# Shaping a minibinder around a tyrosine on a HEAT repeat protein

A tyrosine stands in the middle of this binding site, with other aromatic rings and scattered acidic side chains around it. It belongs to our target, a HEAT repeat domain-containing protein from Scytonemataceae.

Target sequence: MEINELMMLTDQDIDYRSLSENTLKELALGDELFIATSALGELSRRKISITALIAWEILSKSRGDRYLQASALEILFNLNREQAMDYISKQAQHSNPYILNTILELMIENESEFKSERALSIVRIVGERLQEFDESAEYPSMFLRDSFLKLYGYVKNIQAVDAIATPFN

Starting minibinder, 63 residues: NKRKEEYKALKMELVAQARFLKKKMRKVKFNSEEWNKLKDMAIEVLRAYKEAKELIAEEEAKE

Structure prediction before any mutation:
């Protein structure tokens, strides 16, 4: 029961780079979640013009599973930054743990985008949402605390902290 | 069938966990202590996934 078994579950026999744009679109919106994830990634790698629309469809209609939705948010952030930021500001307080993890990673990786008043409001919302999270209840919970502590330290260094409540008081 | 739907929901969550762990493993040094902890977690997720598939198949055979 080794790493090879994990690889067998992950659709390693499909050559996504050989597939047509239409086939990748159908797979990204399909029911096989390992395949959908890889197909969406290949569309993004090719910078196909409709990829942002597909990512928005997945995210806005909650298609696939929570991991695919989080992947779609990351792709949307790279392809239509303003639409992704608007989604985050409206939905972060209701986000599942996979989407919360993606929000945190994007904030850490894109420091310059999160120095604005809009971005600081997103940090506040995410911090408040994390206070509601039961660390032991769901995946990827064991990773969220560490990611947030990095972000909290970063935000504290940029802005006065009176406007941002620590989730671990 | 309520049990079959419960097993399908579990299977779907385990697929999410496997993909998340695979992504995490790519971000750490191969064969490091953290990499091996993630690998052990992924193996347990895969075992649970196989069991959920078997339970679904058993419920379908009853129909």

The binder's helix 1 runs past that tyrosine, Y67, while helix 2 lies against the target's N-terminal region. All structures here are models, and their effects on binding are computed, not measured. Each trial mutates the reference, meaning the best design so far.

## Trial 1: M12K and A42L

The binder's M12, on helix 1, rests against the target's L33, and A42, on helix 2, grazes the target's L6. The double mutant is predicted to bind much more tightly and becomes the reference.

The new contacts are faint: K12 brushes the target's D65, and L42 its I3 and M7. Nearby, the binder's I43, Y49 and K50 gain packing. A positive charge near an aspartate and a larger hydrophobic side chain could both help, but their contributions cannot be separated here.

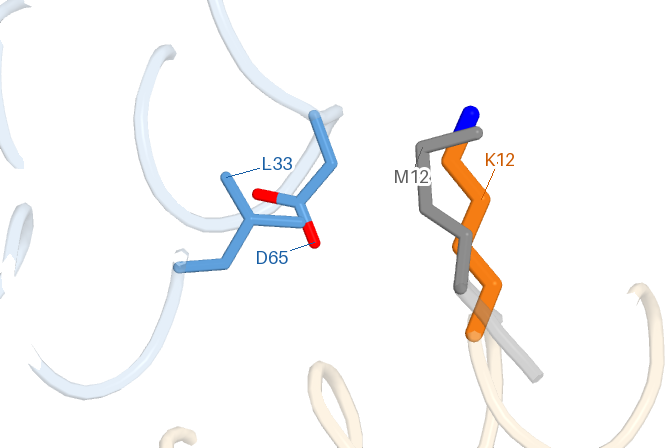
M12K near L33 and D65, with the old side chain gray, the new one orange and target residues blue. The close-ups each come from a single predicted structure, whose polar contacts are dashed; the description keeps to bonds found in a majority of the models.

## Trial 2: K23W

K23, on helix 1, forms a salt bridge with the target's E74. With tryptophan there, predicted affinity decreases sharply. No reliable binding mode emerges, probably because a bulky, neutral ring cannot replace the charge pairing.

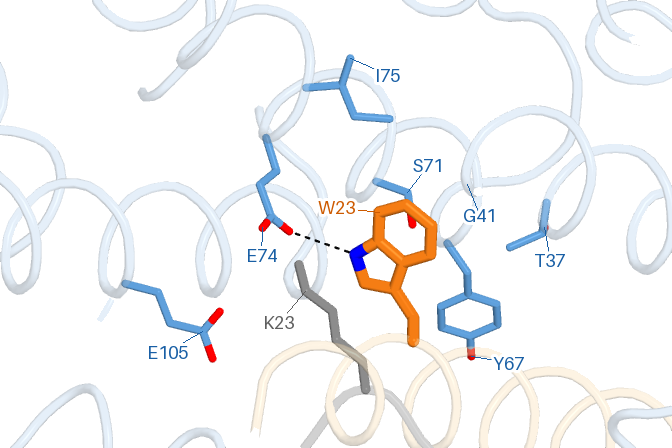
K23W beside the target's Y67, E74 and E105.

## Trial 3: R19I and K23Y

R19, on helix 1, lies across the target's L33, F34, T37 and Y67, making hydrogen bonds and a salt bridge to D65. K23 pairs with the target's E74. Replacing both is computed to be highly unfavorable, and the binder's placement becomes uncertain. Either lost charge, or either new shape, could be responsible.

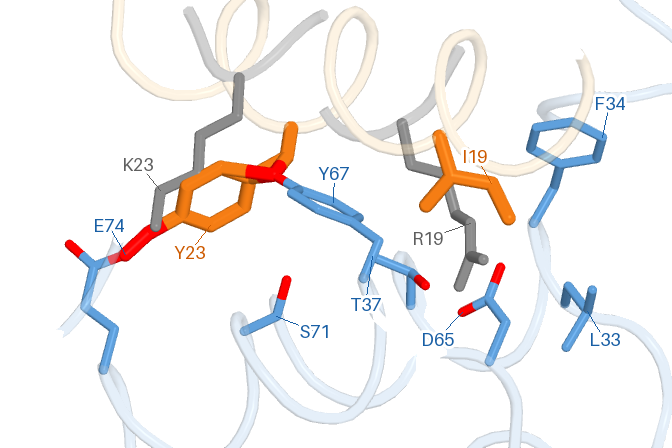
R19I and K23Y with the target's F34, D65, Y67 and E74.

## Trial 4: A16G and Q17T

On helix 1, A16 touches the target's Y98 and Q17 its Y139. This pair underperforms in silico.

G16 only skims the target, T17 meets its F143, and the binder's E13 loses its links to the target's R66 and Y98. Glycine and threonine both favor helices less than the residues they replace, which may loosen this stretch.

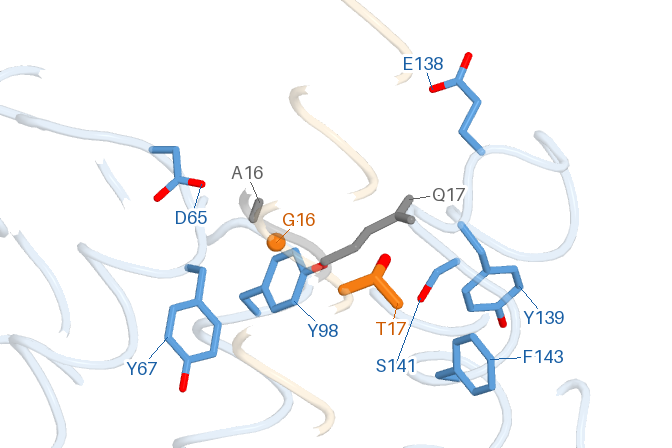
A16G and Q17T near the target's Y67, Y98, Y139 and F143.

## Trial 5: A18P

A18 sits midway along helix 1, against the target's F34. Proline here is predicted to weaken binding. It keeps the F34 contact, so the likelier cost is in the backbone, where proline cannot donate a helical hydrogen bond.

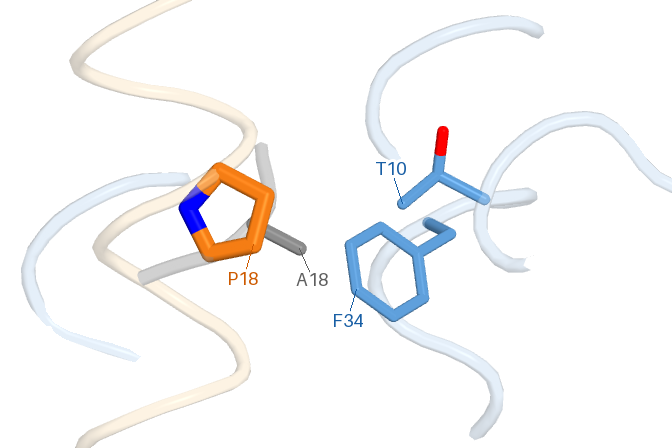
A18P with the target's T10 and F34.

## Trial 6: F20I

The ring of F20, on helix 1, nestles among the target's Y67, Y98, N101, P140 and F143. The isoleucine variant is predicted to bind far more weakly.

I20 reaches only Y67 and F143. Hydrophobicity alone seems insufficient, as a short, branched side chain cannot span this aromatic pocket.

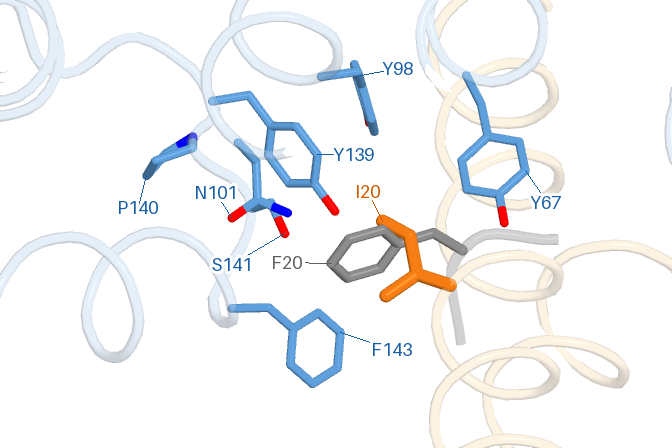
F20I among the target's Y67, Y98, N101 and F143.

## Trial 7: K24A and L46R

K24, on helix 1, pairs with the target's E105 and leans on its F143. L46, on helix 2, covers the target's L6 and M7. Together, the mutations are computed to be strongly unfavorable, and the models offer no dependable arrangement. Putting arginine on a hydrophobic patch is a plausible cause, though the lost lysine may also matter.

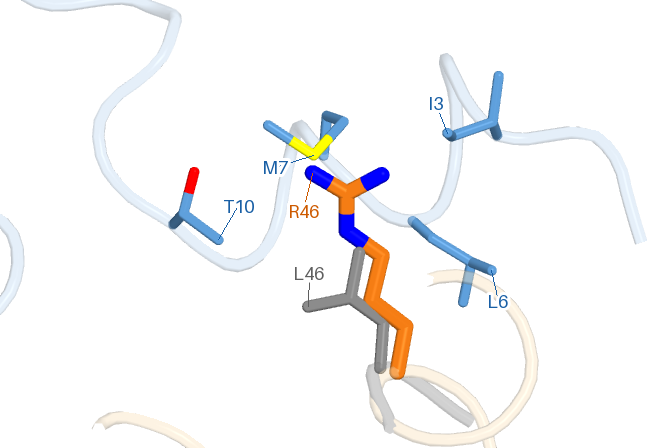
L46R laid onto the reference pose, near the target's I3, L6, M7 and T10.

## Trial 8: R19N

This mutation shortens R19, with its hydrogen bonds to the target's L33, T37 and Y67 and its salt bridge to D65. Predicted affinity increases, and N19 joins K12 and L42 in the reference.

Asparagine simply packs against the target's F34 and Y67. Meanwhile the binder's V15 gains contact with L33, and its A16 with D65 and Y67. The smaller residue may let the helix settle closer, outweighing the lost polar bonds.

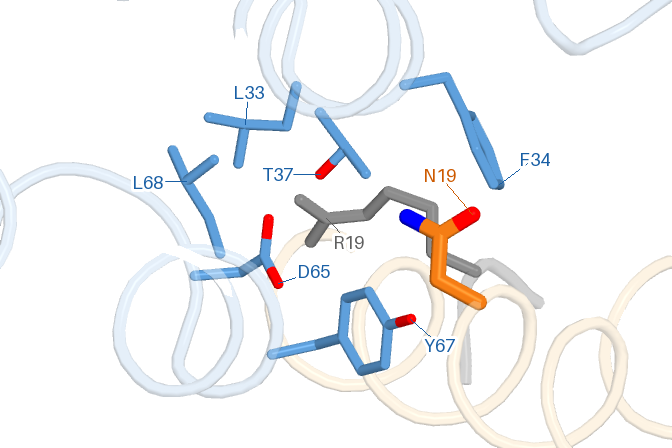
R19N amid the target's L33, F34, T37, D65 and Y67.

## Trial 9: K12R

K12 now lies against the target's L33 and D65. Arginine leaves predicted affinity essentially unchanged, so lysine stays. R12 keeps both contacts and adds the target's G64, suggesting that either long, positive side chain suits this spot.

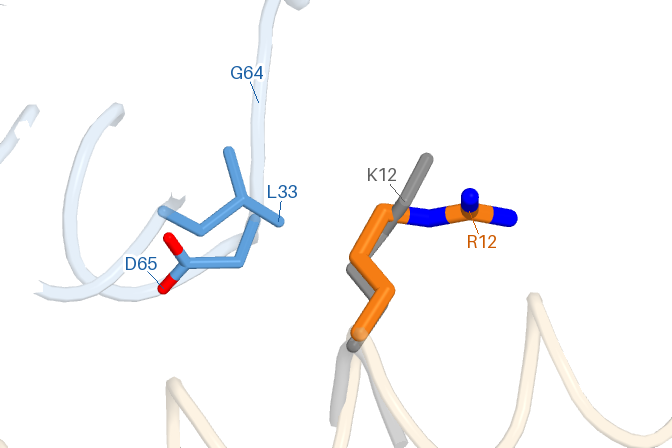
K12R beside the target's L33, G64 and D65.

## Trial 10: E13H and F20I

E13, on helix 1, forms a salt bridge with the target's R66 and a hydrogen bond with its Y98. F20 now contacts the target's Y67, Y98, F143 and L144. The variant underperforms badly in silico, with no trustworthy pose. F20I was costly alone, so this says little about histidine.

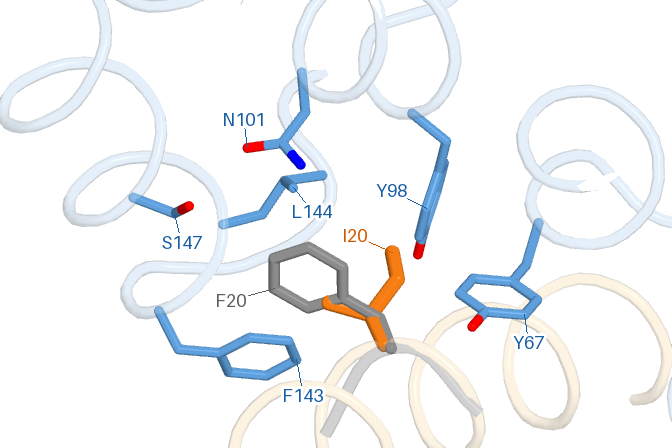
F20I laid onto the reference pose, among the target's Y67, Y98, F143 and L144.

## Trial 11: L21E and K23E

L21, on helix 1, touches the target's F143, while K23 now rests on its Y67 and bridges to both E74 and E105. The two glutamates are predicted to weaken binding greatly.

The binder finds no clear placement. E23 would face like charges and E21 would put a charge against an aromatic ring, so either could contribute.

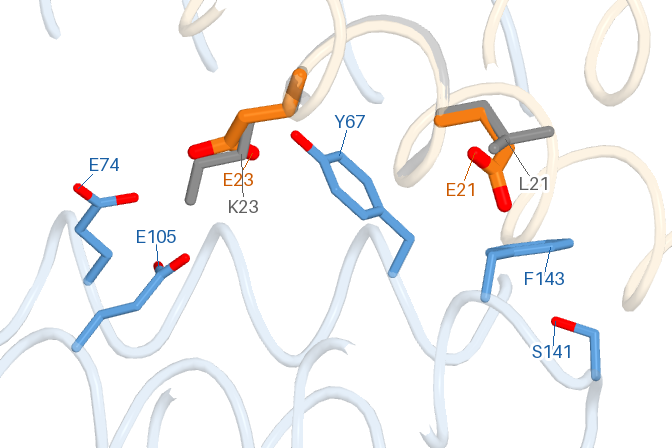
L21E and K23E laid onto the reference pose, near the target's E74, E105 and F143.

## Trial 12: K12F and N19R

K12 contacts the target's L33 and D65, and N19 its F34 and Y67. With phenylalanine and arginine in their places, predicted affinity decreases steeply.

F12 touches only L33. R19 recovers its bonds to T37 and D65, but the binder's A16 loses D65 and Y67, consistent with arginine holding the helix away. The missing charge at position 12 may add to the cost.

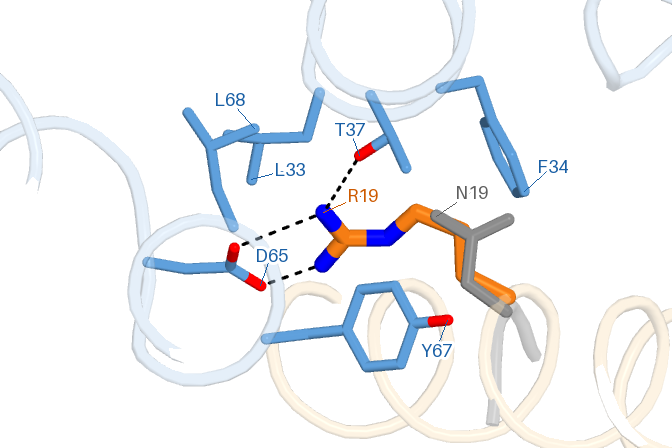
N19R with the target's F34, T37, D65 and Y67.

## Trial 13: K12M and N19R

Here K12, beside the target's L33 and D65, and N19, against its F34 and Y67, both revert to their starting residues. The result is predicted to bind more weakly.

M12 touches only L33, and the contacts that V15 and A16 gained in trial 8 disappear. The drop is milder than in trial 12, suggesting that flexible methionine fits position 12 better than a rigid ring.

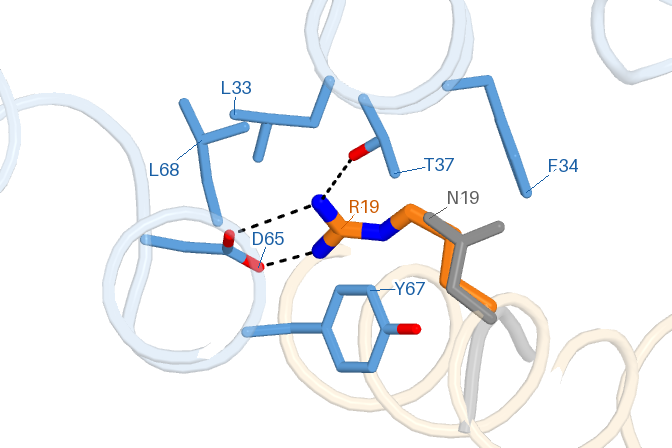
N19R near the target's L33, T37, D65 and Y67.

## Trial 14: F20E

F20 fills the space among the target's Y67, Y98, F143 and L144. Glutamate is computed to be very unfavorable, leaving no convincing complex. It removes the ring and would probably bury a charge in largely nonpolar surroundings.

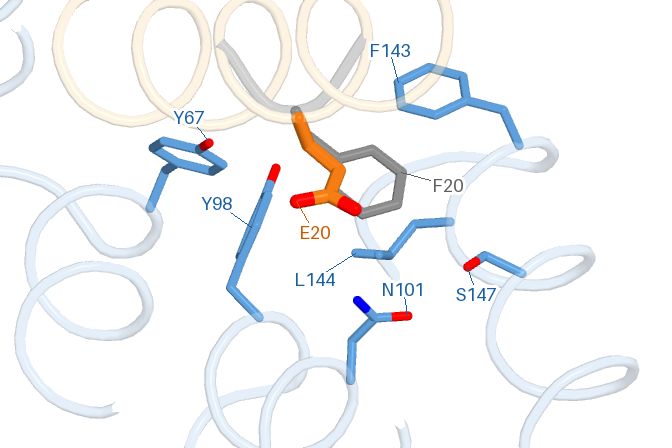
F20E laid onto the reference pose, with the target's Y67, Y98, F143 and L144.

## Trial 15: R47E

R47, on helix 2, pairs with the target's E2 and touches its L6. Reversing the charge makes no appreciable difference in silico, and the reference keeps arginine.

E47 retains L6 and hydrogen-bonds to the backbone of the target's M1. The original salt bridge appears replaceable, perhaps because the chain end can adapt.

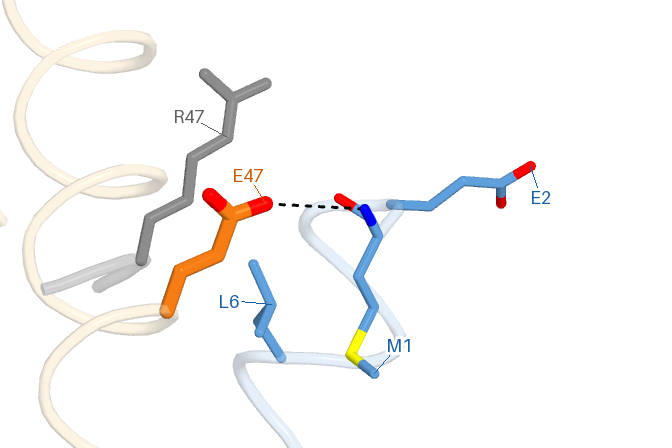
R47E beside the target's M1, E2 and L6.

## Trial 16: A16N and K23Y

A16 tucks against the target's D65, Y67 and Y98, and K23 pairs with its E74 and E105. This combination is predicted to bind much more weakly.

N16 hydrogen-bonds to the Y67 backbone and Y23 to E105, but position 23's salt bridges are gone, as is the bond from the binder's E13 to Y98. Lost charge pairing and crowding at position 16 are both plausible causes.

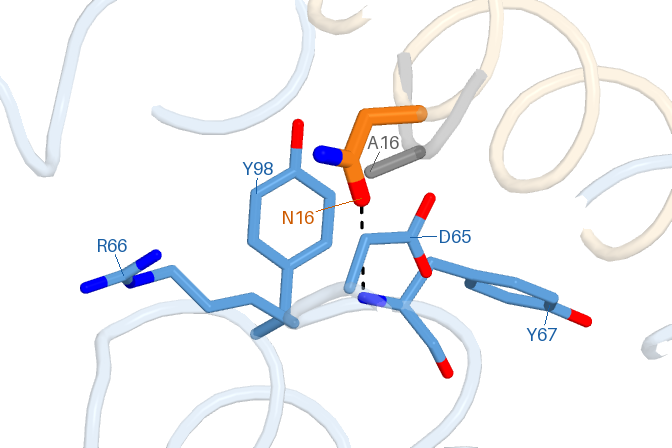
A16N with the target's D65, R66, Y67 and Y98.

## Trial 17: E13L

E13 holds the target's R66 and Y98 through its carboxylate. Leucine brings a large decrease in predicted affinity.

L13 makes no lasting contact and the binder shifts, with K12 leaving the target's L33 and D65, and F20 leaving its F143. The glutamate seems to keep helix 1 in register.

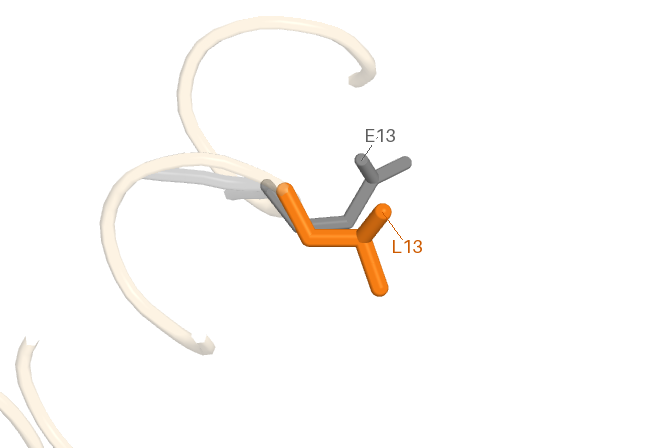
E13L with the old binder laid onto the new pose and no target residue close enough to draw.

## Trial 18: A16N and L46Y

A16 sits against the target's D65, Y67 and Y98, and L46 against its L6. Enlarging both underperforms by a wide margin in silico.

N16 again bonds to the Y67 backbone, and Y46 spreads over the target's L6, M7 and T10. However, the binder's K22, R47 and Y49 lose their contacts with M7, E2 and L9, respectively. Either larger residue may be displacing its neighbors.

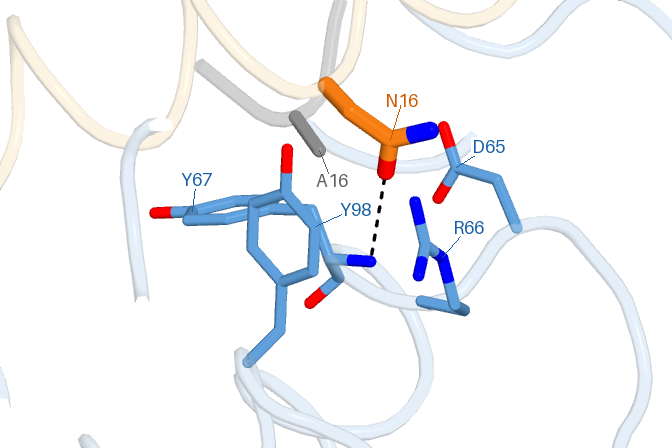
A16N beside the target's D65, Y67 and Y98.

## Trial 19: K27E

K27, on helix 1, forms a salt bridge with the target's E105. This charge reversal is predicted to weaken binding severely, and no well-defined pose remains. Repulsion from E105 is the likely explanation.

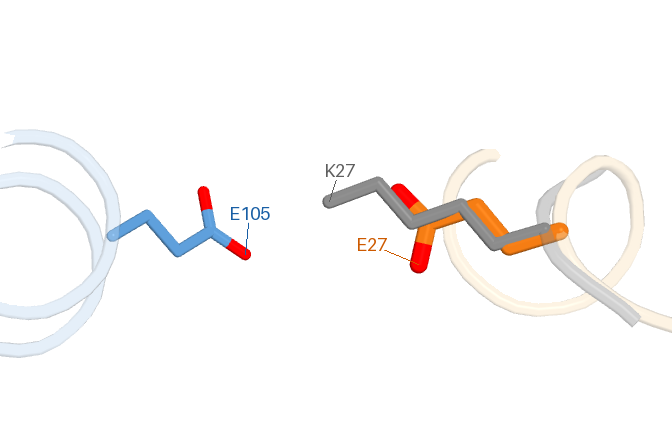
K27E laid onto the reference pose, next to the target's E105.

## What this target wants from a binder

The best design is the one from trial 8, carrying M12K, R19N and A42L. It has a confidently modelled interface and is predicted to bind far more tightly than the starting design.

Final sequence: NKRKEEYKALKKELVAQANFLKKKMRKVKFNSEEWNKLKDMLIEVLRAYKEAKELIAEEEAKE

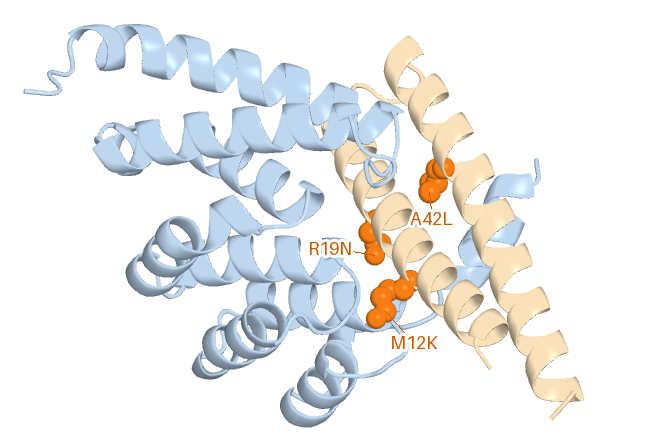
The final complex, with the target pale blue, the binder pale orange and the mutated side chains as orange spheres.

The predictions favor an interface carried by helix 1. It needs phenylalanine at position 20 among the target's Y67, Y98 and F143, glutamate at 13 for R66 and Y98, and lysines at 23 and 27 facing the acidic E74 and E105. At 19, compact asparagine is preferred to arginine, while lysine and arginine do about equally well at 12.

Alanine at 16 and leucines at 42 and 46, the latter two on the target's I3 and L6, are sensible to keep, although these positions changed only in pairs. Position 47 tolerates either charge.

The models argue against proline within helix 1, losing the ring at 20 or the carboxylate at 13, and placing acids opposite the target's glutamate patch. They also caution against adding bulk just to gain contacts, since a side chain that touches less can leave its neighbors better seated.